User: The target is catechol 2,3-dioxygenase from Geodermatophilus: MDVAVVSVPVSDQEAAVRFWTGTAGLQVLADAEFAPGVRWVQVGVLGAATSLSLVTWFERMPPGSLQGVVFEVDDVDAAYARLSAAGLRFEGPLTTEAWGRQAVFRDPDGNGFVLSGRAPR

The starting nanobody, numbered sequentially along its chain: QVQLVESGGGLVQPGGRLRLSCAASGFTSRIYFMQWYRQSPGTERELVAAIPFIEDRTDYGDSVKGRFTISRDNAKTTVYLEMNSLKPEDTATYYCSAFSDGKTYWGRGTQVTVSS

The two are predicted to dock like this:
């Protein structure tokens, strides 16, 4: 059993796509009409096992209500610098934990994500 | 190779029922959702029903709500369309589609004819 899709509740799918592709550097993996007036949009890393679905239709998941999704990277210091230069605002500098280094960022609706990786060397 | 194979079409009287099946095979990428469309001669292809891998969302075209039910068999990569209370205006070629790897794949279709 694998986690294939994580639903990210957003208020505006177009704005969310711009954030995830332009600022965060992910790719659109799916963008199609699922049903009349219902847009199916997923972003992620090509070939990765898990992707993000940018959803507007779960009443119990208001926009911005998702927290704690972790992006693991090989070189977190390089990723932090690259994403900061692309305009992504982190909630502070990288901090060091027992499992590595991390920083928190948010999408336009306030959903919370963690950039994480092992310390250099 | 990717294949979508519809079956279960046929001739049925008004008020009758049919069950269509669409078996998907040969996909190497994840199928995100599957749909049923229908088309009568001289008309545009019409969305009938849609089902994703997640179970909490199924959608239907207005003309079939309450009469048709889409479902999926997790073990067989197969979707079904249960068609009840069939009407002459449901007469069409019914097509299965699957969205995978950024594109839509289509089956050949199965004919449904509702006639007295």

Expert: All structures here are modelled, and every effect on binding is predicted rather than measured.

User: How does Tyr32→Asn + Glu55→Phe rank against the starting binder? Tyr32, in CDR1, touches target Trp40 and Gln42; Glu55, in CDR2, has no stable partner.

Expert: The mutant is predicted to bind more strongly and becomes the working design. Asn32 keeps target Trp40 and hydrogen-bonds to Gln42, while Phe55 meets target Trp40, Trp57 and Phe58. That aromatic patch probably suits a ring better than a carboxylate, though either substitution could contribute.

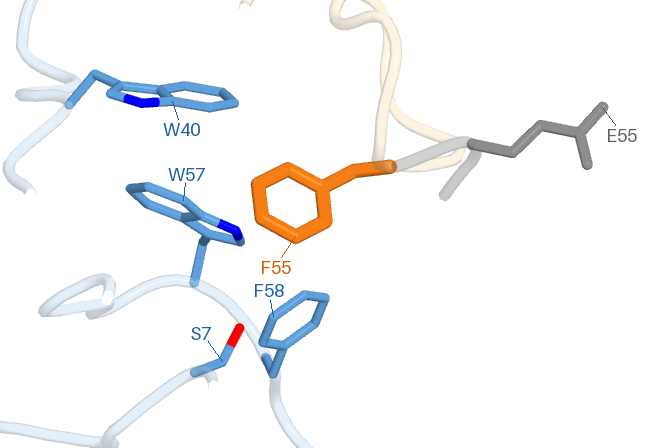
Glu55→Phe, old side chain gray and new orange, with target Trp40, Trp57 and Phe58 in blue. These views use one predicted model apiece and draw its polar contacts as dashes; the text goes by what most predictions agree on, which may be fewer bonds.

User: Does Pro52→Met + Arg57→Asn, in CDR2, tighten or loosen the complex? Pro52 contacts target Phe34 and Trp40; Arg57 grazes target Phe34, Val38 and Trp57.

Expert: It tightens the modelled complex, and both substitutions stay. Met52 additionally reaches target Trp57, whose backbone hydrogen-bonds to binder Asn57. Target Trp40 trades binder Ile54 and Phe55 for Phe99, and binder Asn32 loses its hydrogen bond. Better anchoring at target Trp57 may outweigh the losses.

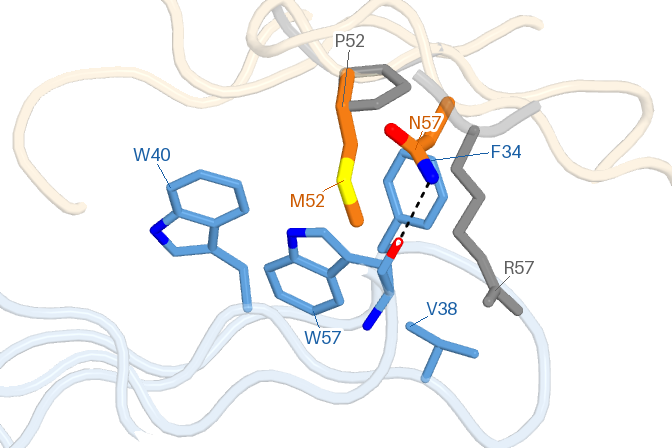
Pro52→Met + Arg57→Asn near target Phe34, Trp40 and Trp57, with the old binder overlaid on the new pose.

User: Does the binder attach better after Asn32→Tyr + Met52→Pro? Both current residues touch target Trp40, and Met52 also meets Phe34 and Trp57.

Expert: No, it is predicted to attach less well. Tyr32 adds target Val5 and Gln42, but Pro52 misses target Trp57, possibly the costlier change.

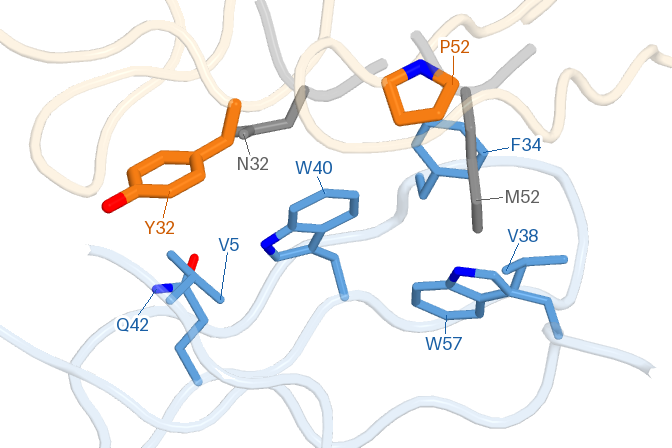
Asn32→Tyr + Met52→Pro near target Val5, Trp40, Gln42 and Trp57.

User: What is the effect of Phe33→His + Asn57→Pro? Phe33, in CDR1, lies against target Ala32, Phe34 and Trp40; Asn57 bonds to target Trp57's backbone.

Expert: Very unfavourable: predicted binding suffers greatly. His33 loses target Ala32, and Pro57 touches target Trp57 and Phe58 without the hydrogen bond. A more polar ring and proline's inability to donate hydrogen bonds may both hurt.

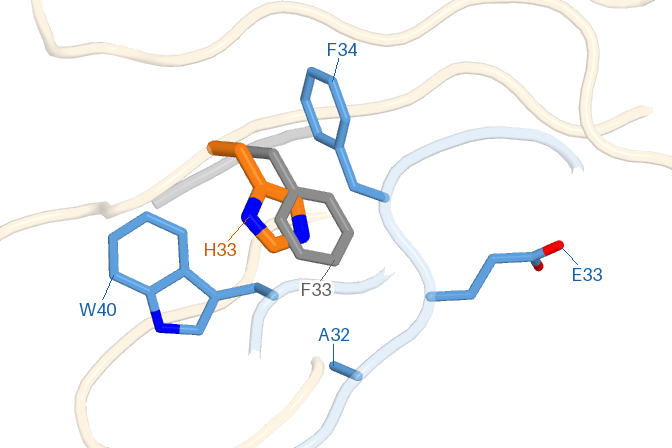
Phe33→His beside target Ala32, Phe34 and Trp40.

User: How would predicted affinity compare with Met52→Val + Asp59→Phe? Met52 spans target Phe34, Trp40 and Trp57; Asp59, in CDR2, touches target Ala35.

Expert: Expected affinity is much lower. Val52 keeps the same partners and Phe59 adds target Phe34, Val38 and Trp57. However, binder Phe33 loses target Ala32, and binder Gln35 its bond to target Glu33's backbone, suggesting a disturbed fit along that strand.

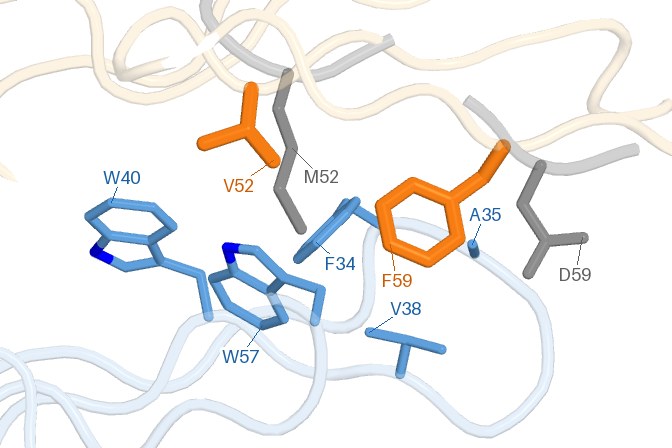
Met52→Val + Asp59→Phe near target Phe34, Ala35, Trp40 and Trp57.

User: Which is predicted to bind more strongly, the working design or Phe33→Asn + Phe99→Trp? Both rings contact target Ala32 and Trp40; Phe33 also meets target Phe34, and CDR3's Phe99 target Ala30.

Expert: The working design, by a wide predicted margin. The mutant cannot be placed reliably, so its contacts are unknown. Removing one ring while enlarging another may spoil their shared fit.

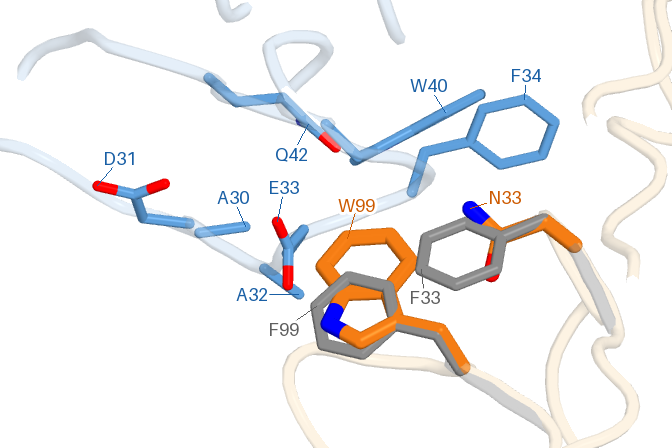
Phe33→Asn + Phe99→Trp overlaid on the earlier pose, near target Ala30, Ala32, Phe34 and Trp40.

User: Does Asp56→Gly + Asp59→Phe tighten or loosen the complex? Asp56, in CDR2, has no lasting contact; Asp59 touches target Ala35.

Expert: The modelled complex tightens, making this the working design. Phe59 covers target Ala35 and Pro36, binder Leu47 leaves Ala35, and binder Asn57 settles against target Trp57. Gly56 has no steady partner but may ease the loop's turn. Phe59 also accompanied Val52, so its context apparently matters.

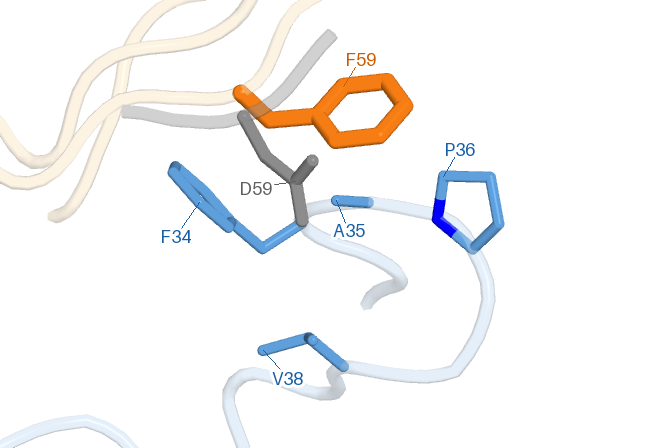
Asp59→Phe beside target Ala35 and Pro36.

User: Is attachment better after Arg30→Tyr + Asn57→Leu? Arg30, in CDR1, brushes target Ala4 and Val5; Asn57 touches and hydrogen-bonds to target Trp57.

Expert: No, predicted attachment is poorer. Tyr30 only skims target Val5, Trp40 and Gln42. Leu57 contacts target Phe34 and Trp57, but its side chain cannot hydrogen-bond, a likely cost.

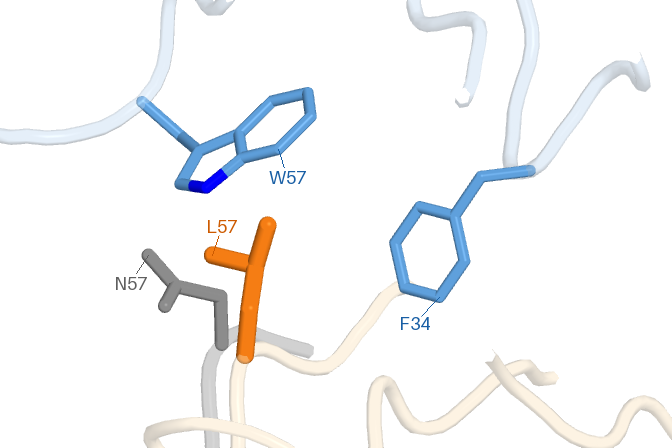
Asn57→Leu beside target Phe34 and Trp57.

User: How would you characterise Phe33→Tyr + Phe59→Val? Phe33 meets target Ala32, Phe34 and Trp40; Phe59 covers target Ala35 and Pro36.

Expert: Unfavourable: computed binding suffers. Tyr33 gains a bond to target Glu33's backbone but loses Ala32, while Val59 trades target Pro36 for Phe34. The bond seemingly cannot repay the lost packing.

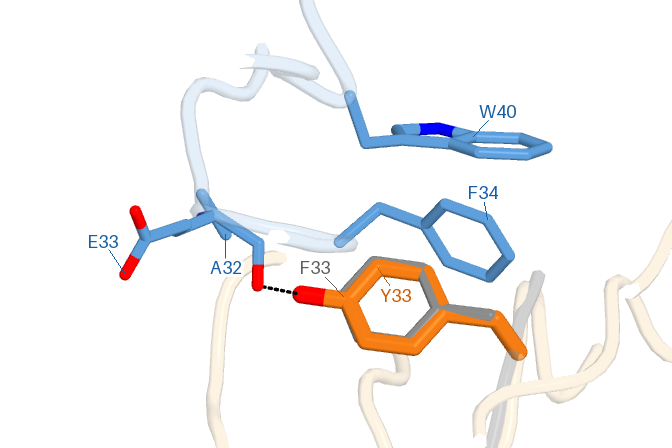
Phe33→Tyr beside target Ala32, Glu33, Phe34 and Trp40.

User: Imagine Ser29→Thr + Ser100→Thr, in CDR1 and CDR3, where neither serine steadily touches the target. How would expected affinity compare?

Expert: Predicted affinity is comparable, and the serines stay. Neither threonine makes a stable contact, so the extra methyl groups probably matter little.

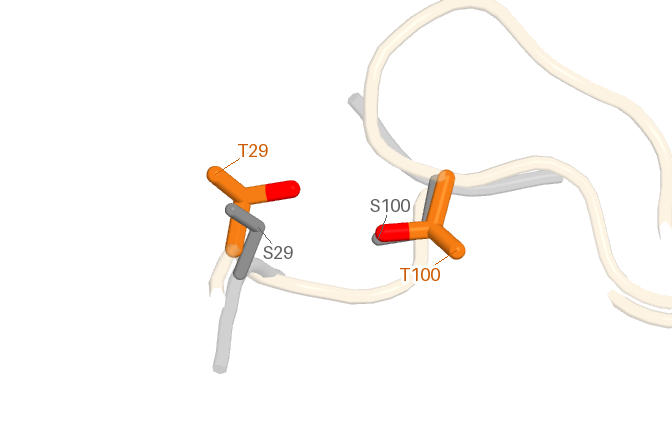
Ser29→Thr + Ser100→Thr, with no target residue close enough to draw.

User: How does Met52→Arg + Phe99→Asn rank? Met52 contacts target Phe34, Trp40 and Trp57; Phe99 contacts target Ala30, Ala32 and Trp40.

Expert: The working design is predicted to bind far more strongly. Arg52 loses target Trp40, Asn99 merely grazes target Ala32 and Trp40, and binder Asn57 releases target Trp57. These polar replacements probably suit the hydrophobic surface poorly.

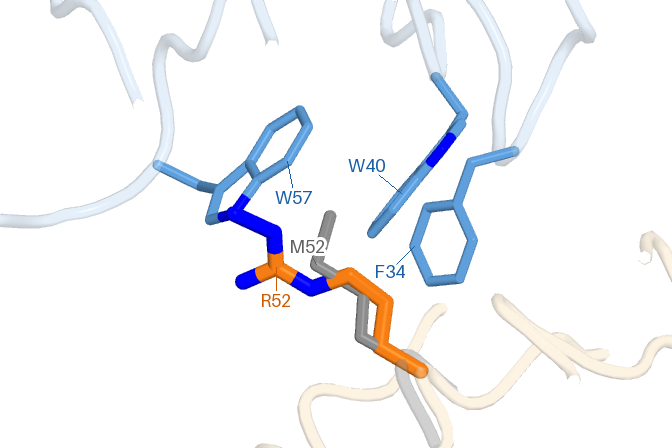
Met52→Arg beside target Phe34, Trp40 and Trp57.

User: Starting from those same contacts, does Met52→Tyr + Phe99→Tyr tighten or loosen the complex?

Expert: It loosens the modelled complex. Tyr99 retains phenylalanine's partners, Tyr52 swaps target Phe34 for Phe58, and binder Phe59 loses target Pro36. A rigid ring may fit less well than flexible methionine, though Tyr99's hydroxyl could also matter.

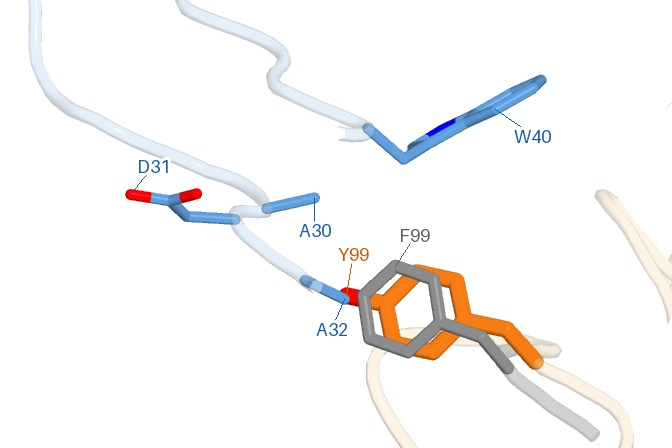
Phe99→Tyr beside target Ala30, Ala32 and Trp40.

User: Does Asn32→Tyr + Asn57→Phe improve attachment? Asn32 touches target Trp40; Asn57 rests against target Trp57 and bonds to its backbone.

Expert: No, weaker attachment is expected. Tyr32 keeps target Trp40, while Phe57 meets target Trp57 and Phe58. Losing the hydrogen bond is again a plausible cause.

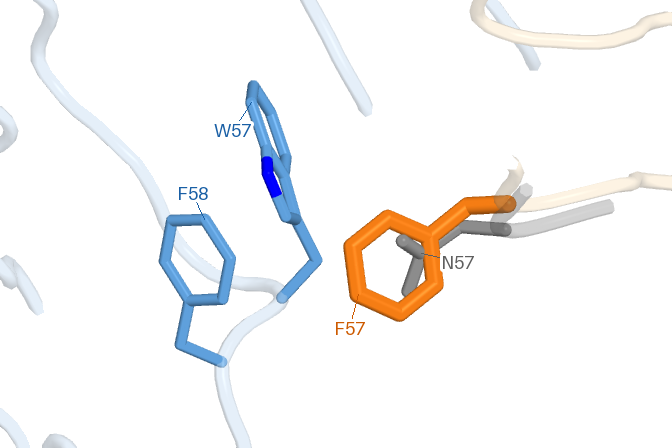
Asn57→Phe beside target Trp57 and Phe58.

User: What effect does Ile51→Trp + Phe59→Leu have? Ile51, in CDR2, skims target Phe34; Phe59 covers target Ala35 and Pro36.

Expert: Predicted binding suffers badly. Trp51 still hardly reaches target Phe34, and Leu59 exchanges target Pro36 for Phe34. The contacts alone don't explain so large a drop; tryptophan's bulk might distort the loop.

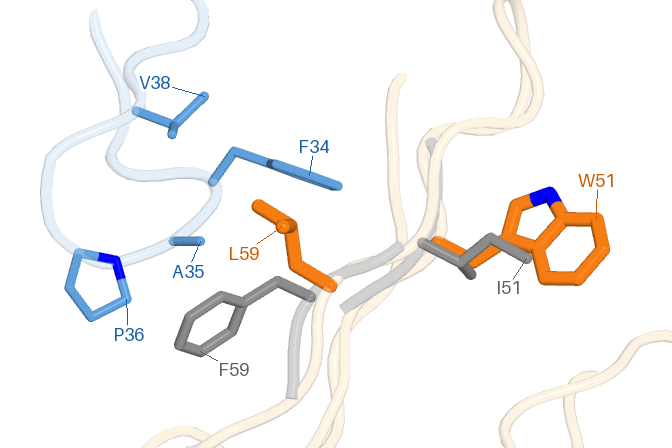
Ile51→Trp + Phe59→Leu near target Phe34, Ala35 and Pro36.

User: How would predicted affinity change with Asn32→Tyr + Phe99→Asp? Both current residues touch target Trp40, and Phe99 also covers Ala30 and Ala32.

Expert: Computed affinity is lower. Tyr32 keeps its partner, but Asp99 retains only target Ala32. A short, charged side chain probably covers this nonpolar patch poorly.

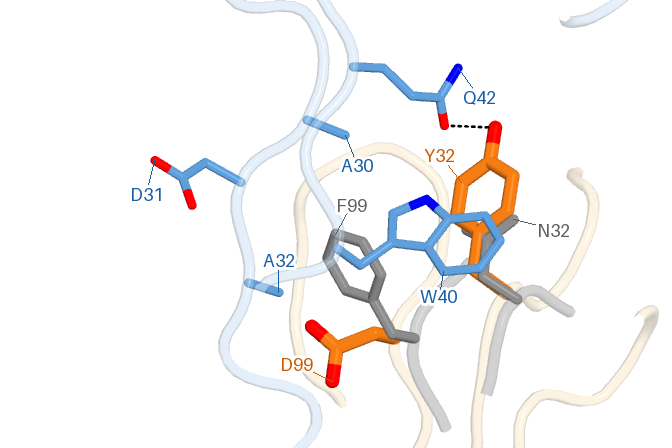
Asn32→Tyr + Phe99→Asp near target Ala30, Ala32 and Trp40.

User: Where does Asn32→Tyr + Phe59→Asp rank? Asn32 meets target Trp40, and Phe59 meets target Ala35 and Pro36.

Expert: The working design is predicted to be stronger. Tyr32 adds no partner, Asp59 loses target Pro36, and binder Asn57 keeps only its hydrogen bond to target Trp57. Reduced packing may be responsible.

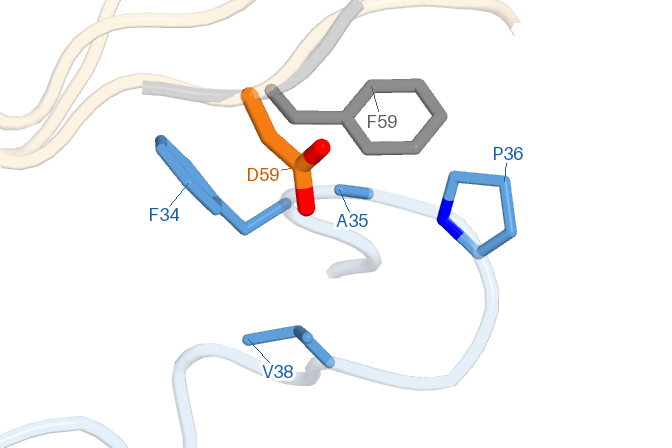
Phe59→Asp beside target Ala35 and Pro36.

User: Does Asn57→Arg + Phe99→Asn tighten or loosen the complex? Asn57 bonds to target Trp57; Phe99 lies against target Ala30, Ala32 and Trp40.

Expert: The modelled complex loosens. Arg57 touches target Trp57 without the hydrogen bond, and Asn99 only brushes target Ala32 and Trp40. Both losses plausibly contribute.

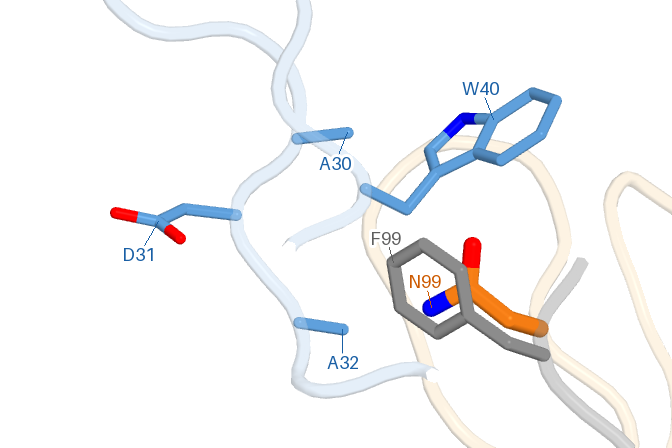
Phe99→Asn beside target Ala30, Ala32 and Trp40.

User: Which design is best overall?

Expert: The one carrying Tyr32→Asn + Pro52→Met + Glu55→Phe + Asp56→Gly + Arg57→Asn + Asp59→Phe. It is predicted to bind far better than the start, with moderate confidence in its interface.

Its sequence is: QVQLVESGGGLVQPGGRLRLSCAASGFTSRINFMQWYRQSPGTERELVAAIMFIFGNTFYGDSVKGRFTISRDNAKTTVYLEMNSLKPEDTATYYCSAFSDGKTYWGRGTQVTVSS

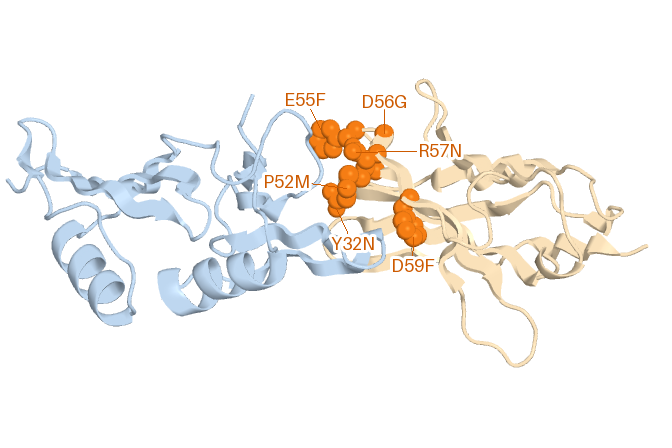
The final complex, target pale blue and binder pale orange, with side chains that differ from the start as orange spheres.

User: What does this target want from a binder?

Expert: The predictions favour hydrophobic coverage with hydrogen bonds to the target's backbone. Binder Phe33 and Phe99 cover target Ala32 and Trp40, while flexible Met52 spans target Phe34, Trp40 and Trp57. Binder Phe55 meets target Phe58, and binder Phe59 covers target Ala35 and Pro36. Among the binder's amides, Gln35 bonds to target Glu33 and Phe34, Asn57 bonds to target Trp57, and Asn32 rests on target Trp40.

Because substitutions come in pairs, individual roles remain inferences. Still, the predictions favour avoiding polar replacements at binder positions 33 and 99, shorter, charged or aromatic ones at 52, smaller ones at 59, and anything at 57 that sacrifices its hydrogen bond.